# An antibody Fv against the molybdopterin synthase sulfur carrier subunit

The target was the molybdopterin synthase sulfur carrier subunit from Flavobacterium. All structures and binding effects described here were predicted by computation, and none was measured in a laboratory.

Target sequence: MTIQIFGNLNDVVNKPFAVTYPVSVGAFKAILLQHFPELRSMSFQIAIDRQMNEDETLLLTENNEIALLPPFSGG

Starting design: VH: EVQLVESGGGLVQPGRSLRLSCAASGFTGDKTYMHWVRQVPGKGLEWVSGIDVDLGIVGYVKSVKGRFTISRDNAKNSLYLQMNSLRAEDTALYYCVKVDLDEDTGRMSASWGQGTLVTVSS VL: DIQMTQSPSTLSASVGDRVTITCRASQSVFDELAWYQQKPGKAPKFLIYKASNLDRGTPSRFSGSGDGTEFSLTISSLQPDDFATYYCLESYSSENTFGQGTKVEIK

The predicted pose of the binder on its target:
């Protein structure tokens, strides 16, 4: 299972970090912010299985495709 | 100059399906996003769906999730919106929008088509 | 969901006036905010990206400011071409959200 990091987020999320599954999206975000505090001042989104997700209660497993990316730009 | 031409709108009964198309041409930046935005005549704008063209990652407004599917045909340089289980509240002018980001300079541009009208009525 | 609220809903002004439109987000959208102009029967026109950057075709009398939850669009000296409806758009969230619009009318 691979967590993919896109765009300028690679400058911050630049080392491995451990995640134990299953984990909610909300808890996953908390782990990220603990390891990479600079993310608190950056705009980013999480996509699960190639779809943008804002449901923090969604439960992630090792079978999910997880991506961190800059937000969609509508302008 | 980016040009976008939407098609596929029309009058349909509730519960039916339509497929919207958007043919794109012209210059593109390093990073491209495409969107469908709708507008009820005389009302405001509502974002419906978007796609990160490079990554194939999609998003939807809650009211259409599970009913609408955004997709892109790279060979035809076309954007689609498959609209299933249409409801009266889906009646609107549907715009195709292309957003280009120059990752080196941070400059953005956005281009809109003129829209295709979808009317969902008994 | 992020709610975007524009103020005022309608604004009456004369040519030459300084006009300010505000947009408030229900939670921080950082600087991920754009402004669009729309005239009747036309597609929206892109004005400002990332809260304060003018699109290439946007006249210099337009300026944008703000970050977080409070944003504004200012027209320093209103011209006849500027009577239109203006929309803010946040693109921070996965569902991008337009404000309800502000119509700028001739007084």
């Amino acid at each position: 299972m691979t967590i993919q990091i896109f765009g300028n987020l690679n400058d911050v999320v630049n080392k491995p970090f451990a995640v134990t599954y299953p984990v909610s999206v909300g808890a996953f975000k908390a782990i990220l912010l603990q390891h990479f505090p600079e993310l608190r001042s950056m705009s980013f989104q999480i996509a699960i299985d190639r779809q943008m997700n804002e449901d923090e209660t969604l439960l992630l497993t090792e079978n999910n495709e997880i991506a961190l990316l800059p937000p969609f730009s509508g302008g | 100059e980016v040009q976008l031409v939407e098609s596929g709108g029309g009058l349909v009964q509730p519960g039916r399906s339509l497929r919207l198309s958007c043919a794109a041409s012209g210059f593109t930046g390093d990073k491209t996003y495409m969107h469908w935005v709708r507008q009820v005549p005389g009302k405001g704008l509502e974002w419906v769906s978007g796609i990160d063209v490079d990554l194939g990652i999609v998003g939807y407004v809650k009211s259409v999730k599970g009913r609408f599917t955004i997709s892109r045909d790279n060979a035809k340089n076309s954007l689609y919106l498959q609209m299933n289980s249409l409801r009266a509240e889906d009646t609107a002018l549907y715009y195709c929008v292309k957003v280009d980001l120059d990752e080196d300079t941070g400059r953005m541009s956005a281009s809109w088509g003129q829209g295709t009208l979808v009317t969902v009525s008994s | 969901d992020i709610q975007m609220t524009q103020s005022p809903s309608t604004l009456s002004a004369s040519v030459g006036d300084r006009v300010t439109i505000t947009c408030r987000a229900s939670q921080s959208v950082f600087d991920e905010l754009a402004w669009y102009q729309q005239k009747p029967g036309k597609a929206p026109k892109f004005l400002i990206y990332k809260a304060s950057n003018l699109d290439r075709g946007t006249p210099s009398r337009f300026s944008g400011s703000g970050d977080g939850t409070e944003f504004s669009l200012t027209i320093s000296s209103l011209q006849p071409d500027d009577f239109a409806t203006y929309y803010c758009l946040e693109s921070y969230s996965s569902e991008n959200t337009f404000g309800q619009g502000t119509k700028v009318e001739i007084k």

Heavy-chain residues carry the prefix H:, light-chain residues L:, and target residues none. Numbering runs sequentially along each chain.

The starting design held the target's tail, Phe72 to Gly75, between its two chains. CDR-H2 paired with the backbone of Arg50 and Met52 and laid H:Leu55 and H:Ile57 on a largely hydrophobic patch. CDR-L1 and CDR-L3 met the stretch from Ser41 to Gln45. Each variant was made from the best design so far, called the reference, and compared with it.

## 1. L:F30R

L:Phe30, in CDR-L1, rested on Ser41, Met42 and Ser43. Of the two designs, the better predicted binder was the variant, which became the reference. Arginine kept these contacts and hydrogen-bonded to the Ser41 backbone, while L:Ser91 and L:Asn96 gained bonds to the tail. A long hydrogen-bond donor probably suited the exposed carbonyls at this helix end.

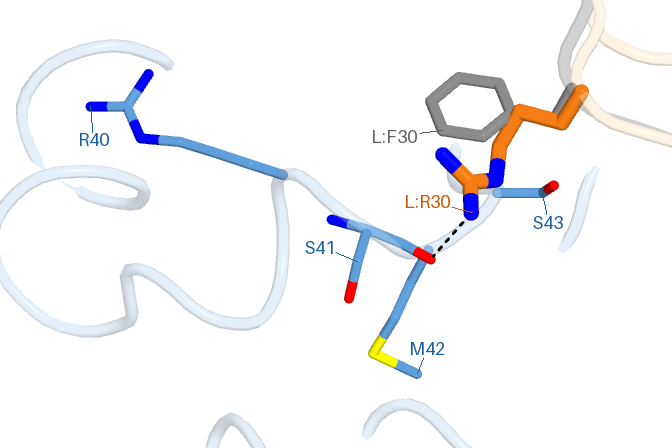
L:F30R beside Arg40 to Ser43, with the old side chain gray, the new one orange and target residues blue. Throughout, dashed lines are the polar contacts of just the one model drawn; only those that persist from model to model count as bonds in the text.

## 2. L:Y92D

L:Tyr92, in CDR-L3, lay against Ser43 and bonded through its backbone to Gln45. With aspartate here, predicted engagement was roughly preserved, and the reference stood. Aspartate kept the backbone bond and added one to Ser43, but L:Glu32 lost its own bond to that serine, so the changes may have cancelled.

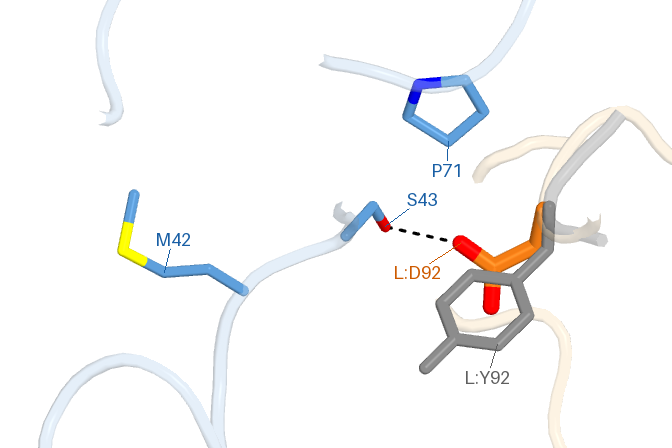
L:Y92D with Met42, Ser43 and Pro71.

## 3. H:Y33M and H:V58Q

H:Tyr33, in CDR-H1, touched Phe72 and Ser73, while H:Val58 paired with the backbone of Arg50 and Met52 and touched Gln51. For this variant, computed binding strength shrank. Methionine retained only Phe72, and glutamine kept the pairing but left Gln51. Thinner packing at either site could have been responsible.

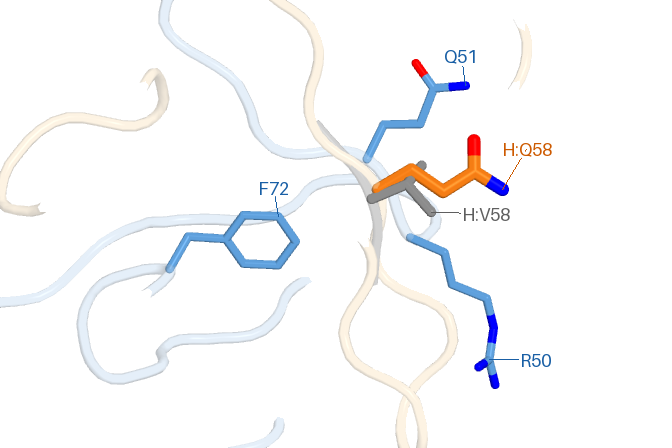
H:V58Q with Arg50, Gln51 and Phe72.

## 4. L:R30T

L:Arg30 spanned Ser41 to Ser43 and bonded to the Ser41 backbone. The better predicted binder was the reference. Threonine made only a hydrogen bond to Ser43, and was probably too short to cover the helix end.

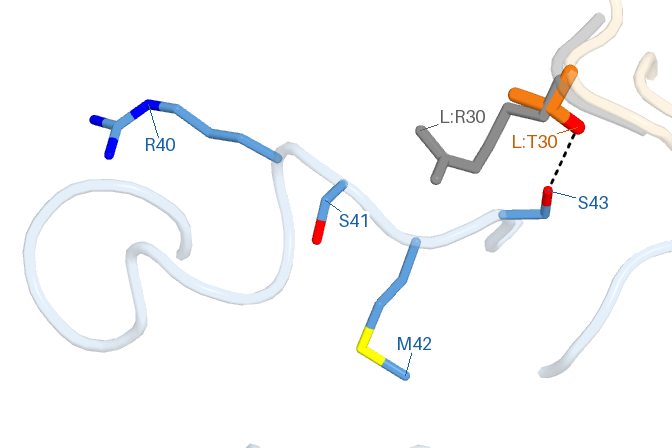
L:R30T with Arg40 to Ser43.

## 5. H:L55Y

H:Leu55 sat on Phe6, its backbone bonded to Arg50. With tyrosine, modelled engagement was impaired. The new residue kept both interactions, reached Leu69 and bonded to the Gly7 backbone, so the contacts did not explain the decline.

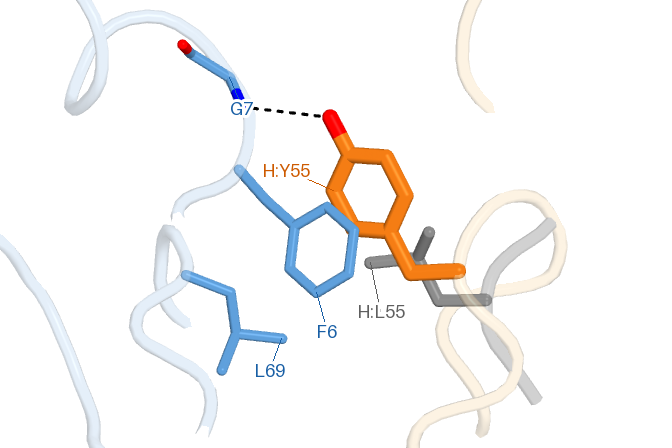
H:L55Y with Phe6, Gly7 and Leu69.

## 6. H:I57F and L:R30Y

H:Ile57 nestled among Ala47, Arg50, Met52, Leu69 and Phe72, and L:Arg30 covered Ser41 to Ser43. Predicted binding strength fell sharply. Phenylalanine reached Phe6 and Ala67 but left Met52. Tyrosine bonded to the Arg40 backbone and touched Ser41, giving up Met42 and Ser43. Either ring may have fitted poorly.

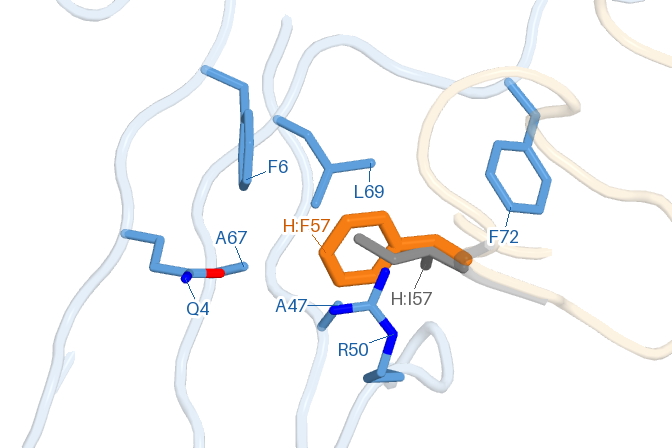
H:I57F with Phe6, Ala47, Arg50, Leu69 and Phe72.

## 7. H:G59N and L:L89F

H:Gly59, in CDR-H2, only grazed Met52 and Phe72, and L:Leu89, in CDR-L3, lay against Gly74. The reference was by far the better predicted binder. Asparagine met Met52, phenylalanine touched Gly75, and the bond from H:His35 moved from Ser73 to Gly74. Added bulk may have displaced the tail, though neither edit was tested alone.

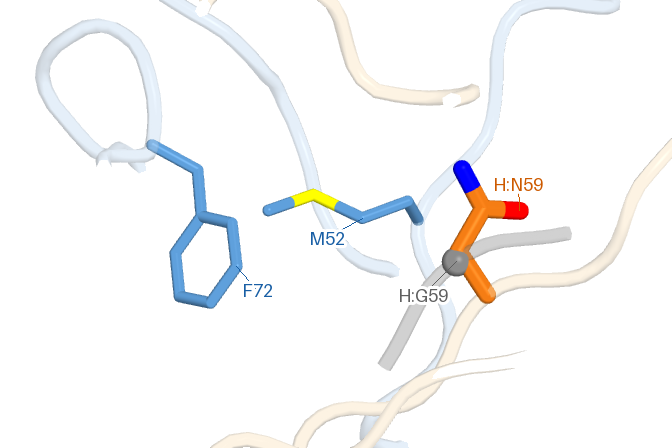
H:G59N with Met52 and Phe72.

## 8. L:Y49D

The framework residue L:Tyr49 brushed Gly75. With aspartate, expected engagement was about the same, and the edit was not kept. The new side chain made no lasting contact, which suggested that the ring's touch contributed little.

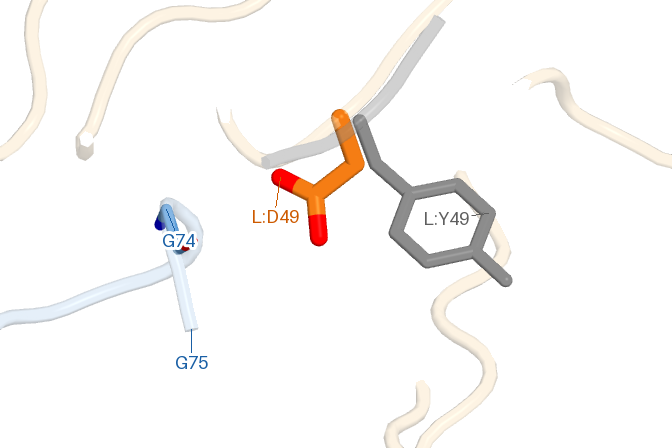
L:Y49D with Gly74 and Gly75.

## 9. H:Y33M and H:L55D

H:Tyr33 lay on Phe72 and Ser73, and H:Leu55 on Phe6. Computed binding strength shrank greatly. Methionine this time retained only Ser73, while aspartate kept Phe6 and the backbone bond to Arg50. Losing an aromatic partner for Phe72 and putting charge on a hydrophobic patch were both plausible costs.

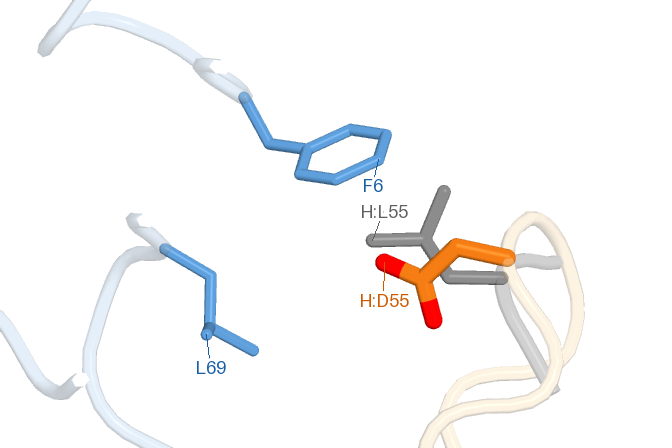
H:L55D with Phe6 and Leu69.

## 10. H:L55E

This edit replaced the same Phe6-facing leucine, with no accompanying change. The reference was the better predicted binder. Glutamate reproduced leucine's contacts, so chemistry was the likely cause: a carboxylate pays to shed water beside a phenyl ring.

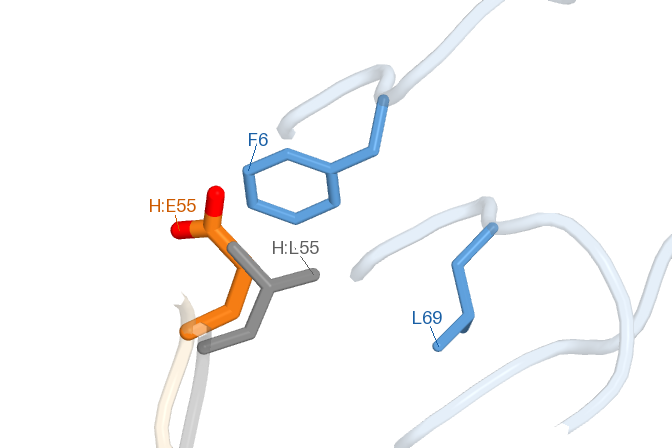
H:L55E with Phe6 and Leu69.

## 11. L:Y49L

L:Tyr49 lay at the fringe of the site, just reaching Gly75. With leucine, predicted engagement was impaired. Like aspartate, leucine made no steady contact, but here H:His35 lost its bond to Ser73 and H:Val99 left that residue. The cost was probably an indirect shift of the tail.

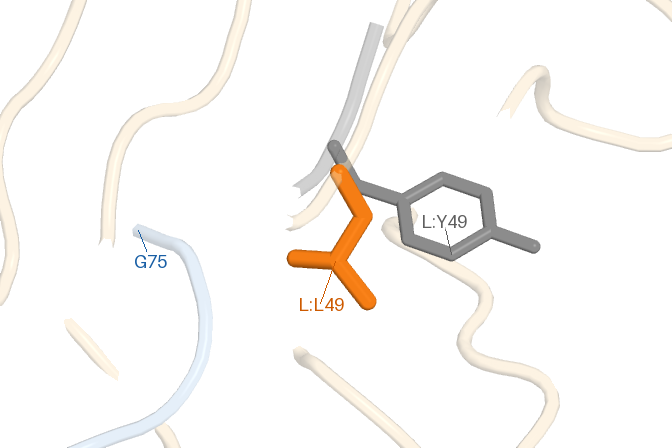
L:Y49L with Gly75.

## 12. L:E32R and L:N96L

L:Glu32, in CDR-L1, touched and bonded to Ser43, while L:Asn96, in CDR-L3, bonded to the backbone of Phe72 and Gly74. Predicted binding strength grew, and both edits entered the reference. Arginine lay on Pro71 and bonded to the backbone of Pro71 and Phe72. Leucine only skimmed the tail, and L:Lys50 gained a backbone bond with Gly75. Arginine may have taken over the anchoring of the tail, but the two edits' shares could not be separated.

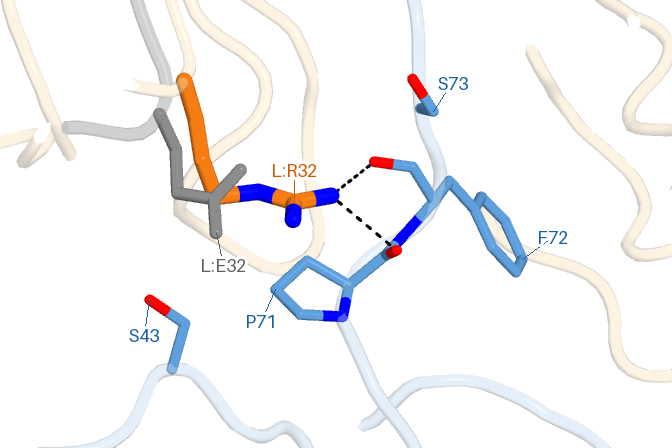
L:E32R with Ser43, Pro71, Phe72 and Ser73.

## 13. H:H35Y

H:His35, in CDR-H1, touched Phe72 and bonded to the Ser73 backbone. The better predicted binder was the reference. Tyrosine kept both interactions and also leaned on Ser73, but H:Ile57 lost Phe72, and H:Val99 lost Ser73 and Gly74. The larger ring probably nudged the tail away from them.

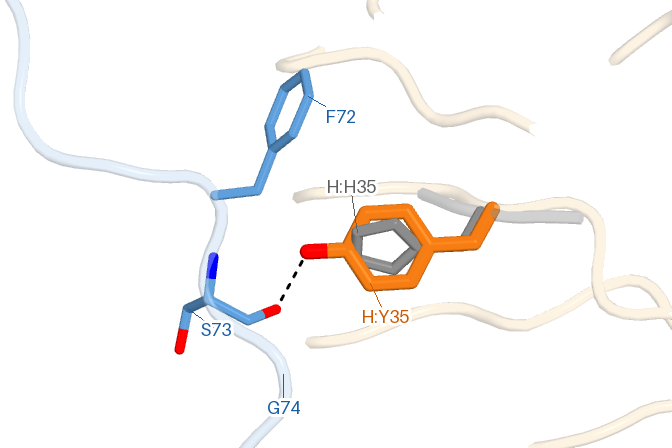
H:H35Y with Phe72, Ser73 and Gly74.

## 14. H:I57P

H:Ile57 filled the patch formed by Ala47, Arg50, Met52, Leu69 and Phe72. With proline, predicted engagement was severely impaired. The variant could not be placed reliably on the target. Proline probably both shortened the hydrophobic anchor and distorted the backbone beside H:Val58.

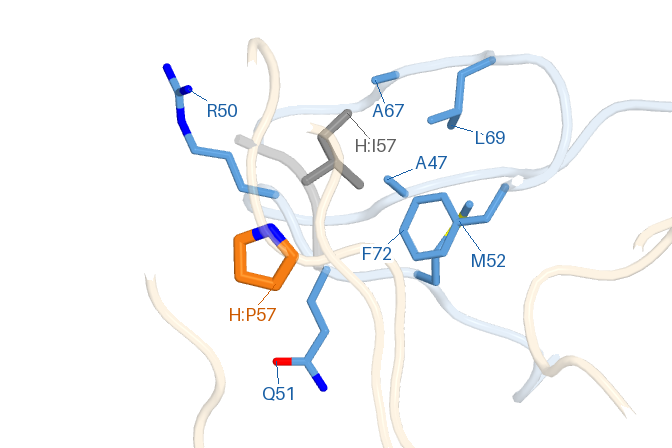
H:I57P laid onto the earlier design's pose, with Ala47, Arg50, Met52, Leu69 and Phe72.

## 15. L:S91E

L:Ser91, in CDR-L3, touched Ser73 and bonded to the Gly74 backbone. Computed binding strength dropped steeply. Glutamate bonded to Ser73 instead, H:His35 lost its bond there, and H:Asp52 and H:Ile57 left Phe72. The groove seemed too confined for a longer, charged side chain.

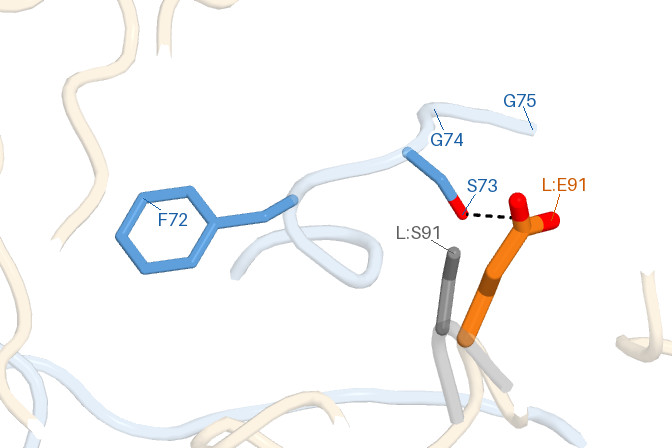
L:S91E with Phe72 to Gly75.

## 16. L:L89K and L:L96I

L:Leu89 rested on Gly74, and L:Leu96 lightly touched Phe72 to Gly74. The reference was much the better predicted binder. Lysine bonded to the backbone of Gly74 and Gly75, and isoleucine met Phe72, which parted from H:Asp52 and H:Ile57. A buried charge or the altered branching may have unseated the tail.

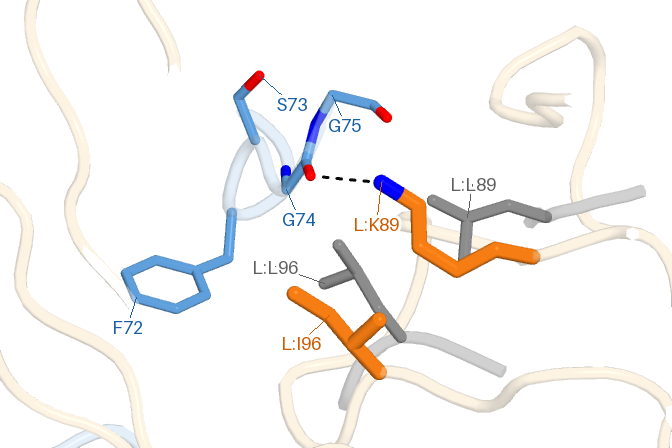
L:L89K and L:L96I with Phe72 to Gly75.

## 17. L:Y92E

L:Tyr92 still lay on Ser43, its backbone bonded to Gln45. With glutamate, predicted engagement was enhanced, and the variant became the reference. Glutamate kept the backbone bond and bonded to Ser43, while L:Arg30 gained bonds to Ser43 and the Met42 backbone. Aspartate had made the same direct contacts without benefit. The difference may have been glutamate's reach, or the replacement of the potentially competing L:Glu32 by arginine.

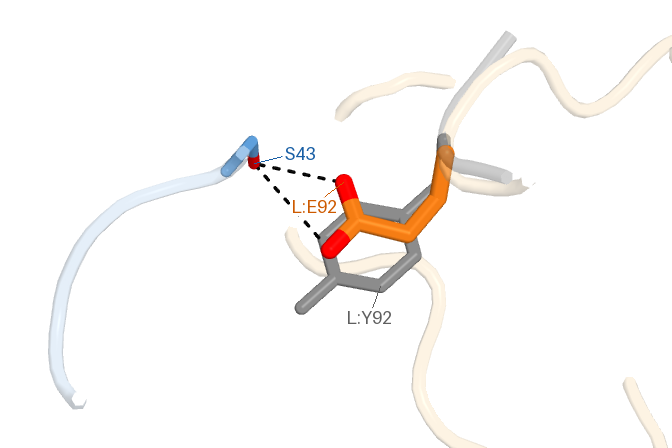
L:Y92E with Ser43.

## 18. H:G59R and L:L33Y

H:Gly59 grazed Met52 and Phe72, and L:Leu33, in CDR-L1, grazed Gly75. Predicted binding strength shrank markedly. Arginine bonded to Gln45 and pressed on Met52 and Phe72, while tyrosine added no contact. H:Trp47, H:Leu55 and H:Ile57 each lost one of their partners, which suggested crowding, though either edit could have caused it.

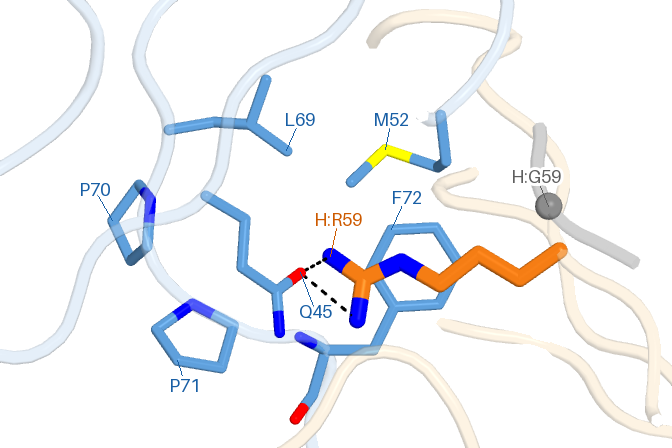
H:G59R with Gln45, Met52 and Phe72.

## What the target wanted from a binder

The best design was variant 17, carrying L:F30R, L:E32R, L:Y92E and L:N96L. Its interface was modelled with confidence, and its predicted binding far exceeded that of the start.

Final design: VH: EVQLVESGGGLVQPGRSLRLSCAASGFTGDKTYMHWVRQVPGKGLEWVSGIDVDLGIVGYVKSVKGRFTISRDNAKNSLYLQMNSLRAEDTALYYCVKVDLDEDTGRMSASWGQGTLVTVSS VL: DIQMTQSPSTLSASVGDRVTITCRASQSVRDRLAWYQQKPGKAPKFLIYKASNLDRGTPSRFSGSGDGTEFSLTISSLQPDDFATYYCLESESSELTFGQGTKVEIK

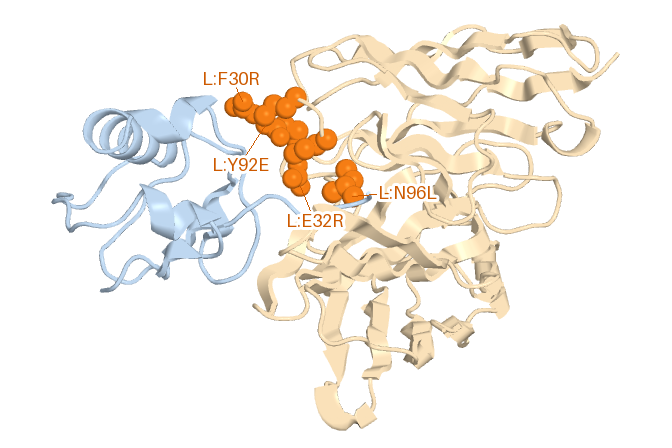
The whole final complex, with the target pale blue, the binder pale orange and side chains that differ from the start as orange spheres.

The predictions favored long polar side chains along the light-chain edge: L:Arg30 for the backbone of Arg40 to Met42, and L:Glu92 for Ser43. L:Arg32, which held the backbone of Pro71 and Phe72, was favored as a pair with L:Leu96.

On the heavy chain they favored aliphatic H:Leu55 and H:Ile57 over the Phe6, Leu69 and Phe72 patch, with H:Val58 pairing backbone to backbone beside them. Around the tail they favored keeping aromatic H:Tyr33, nonpolar L:Leu89 and the compact hydrogen-bonding residues H:His35 and L:Ser91.

They disfavored acid or tyrosine at H:55, proline at H:57, threonine at L:30, leucine at L:49, and bulk or charge inside the tail's groove. Both variants that enlarged H:Gly59 also fared badly, though each carried a second edit. New contacts often brought no predicted gain when they disturbed the existing hold on Phe72 and Ser73.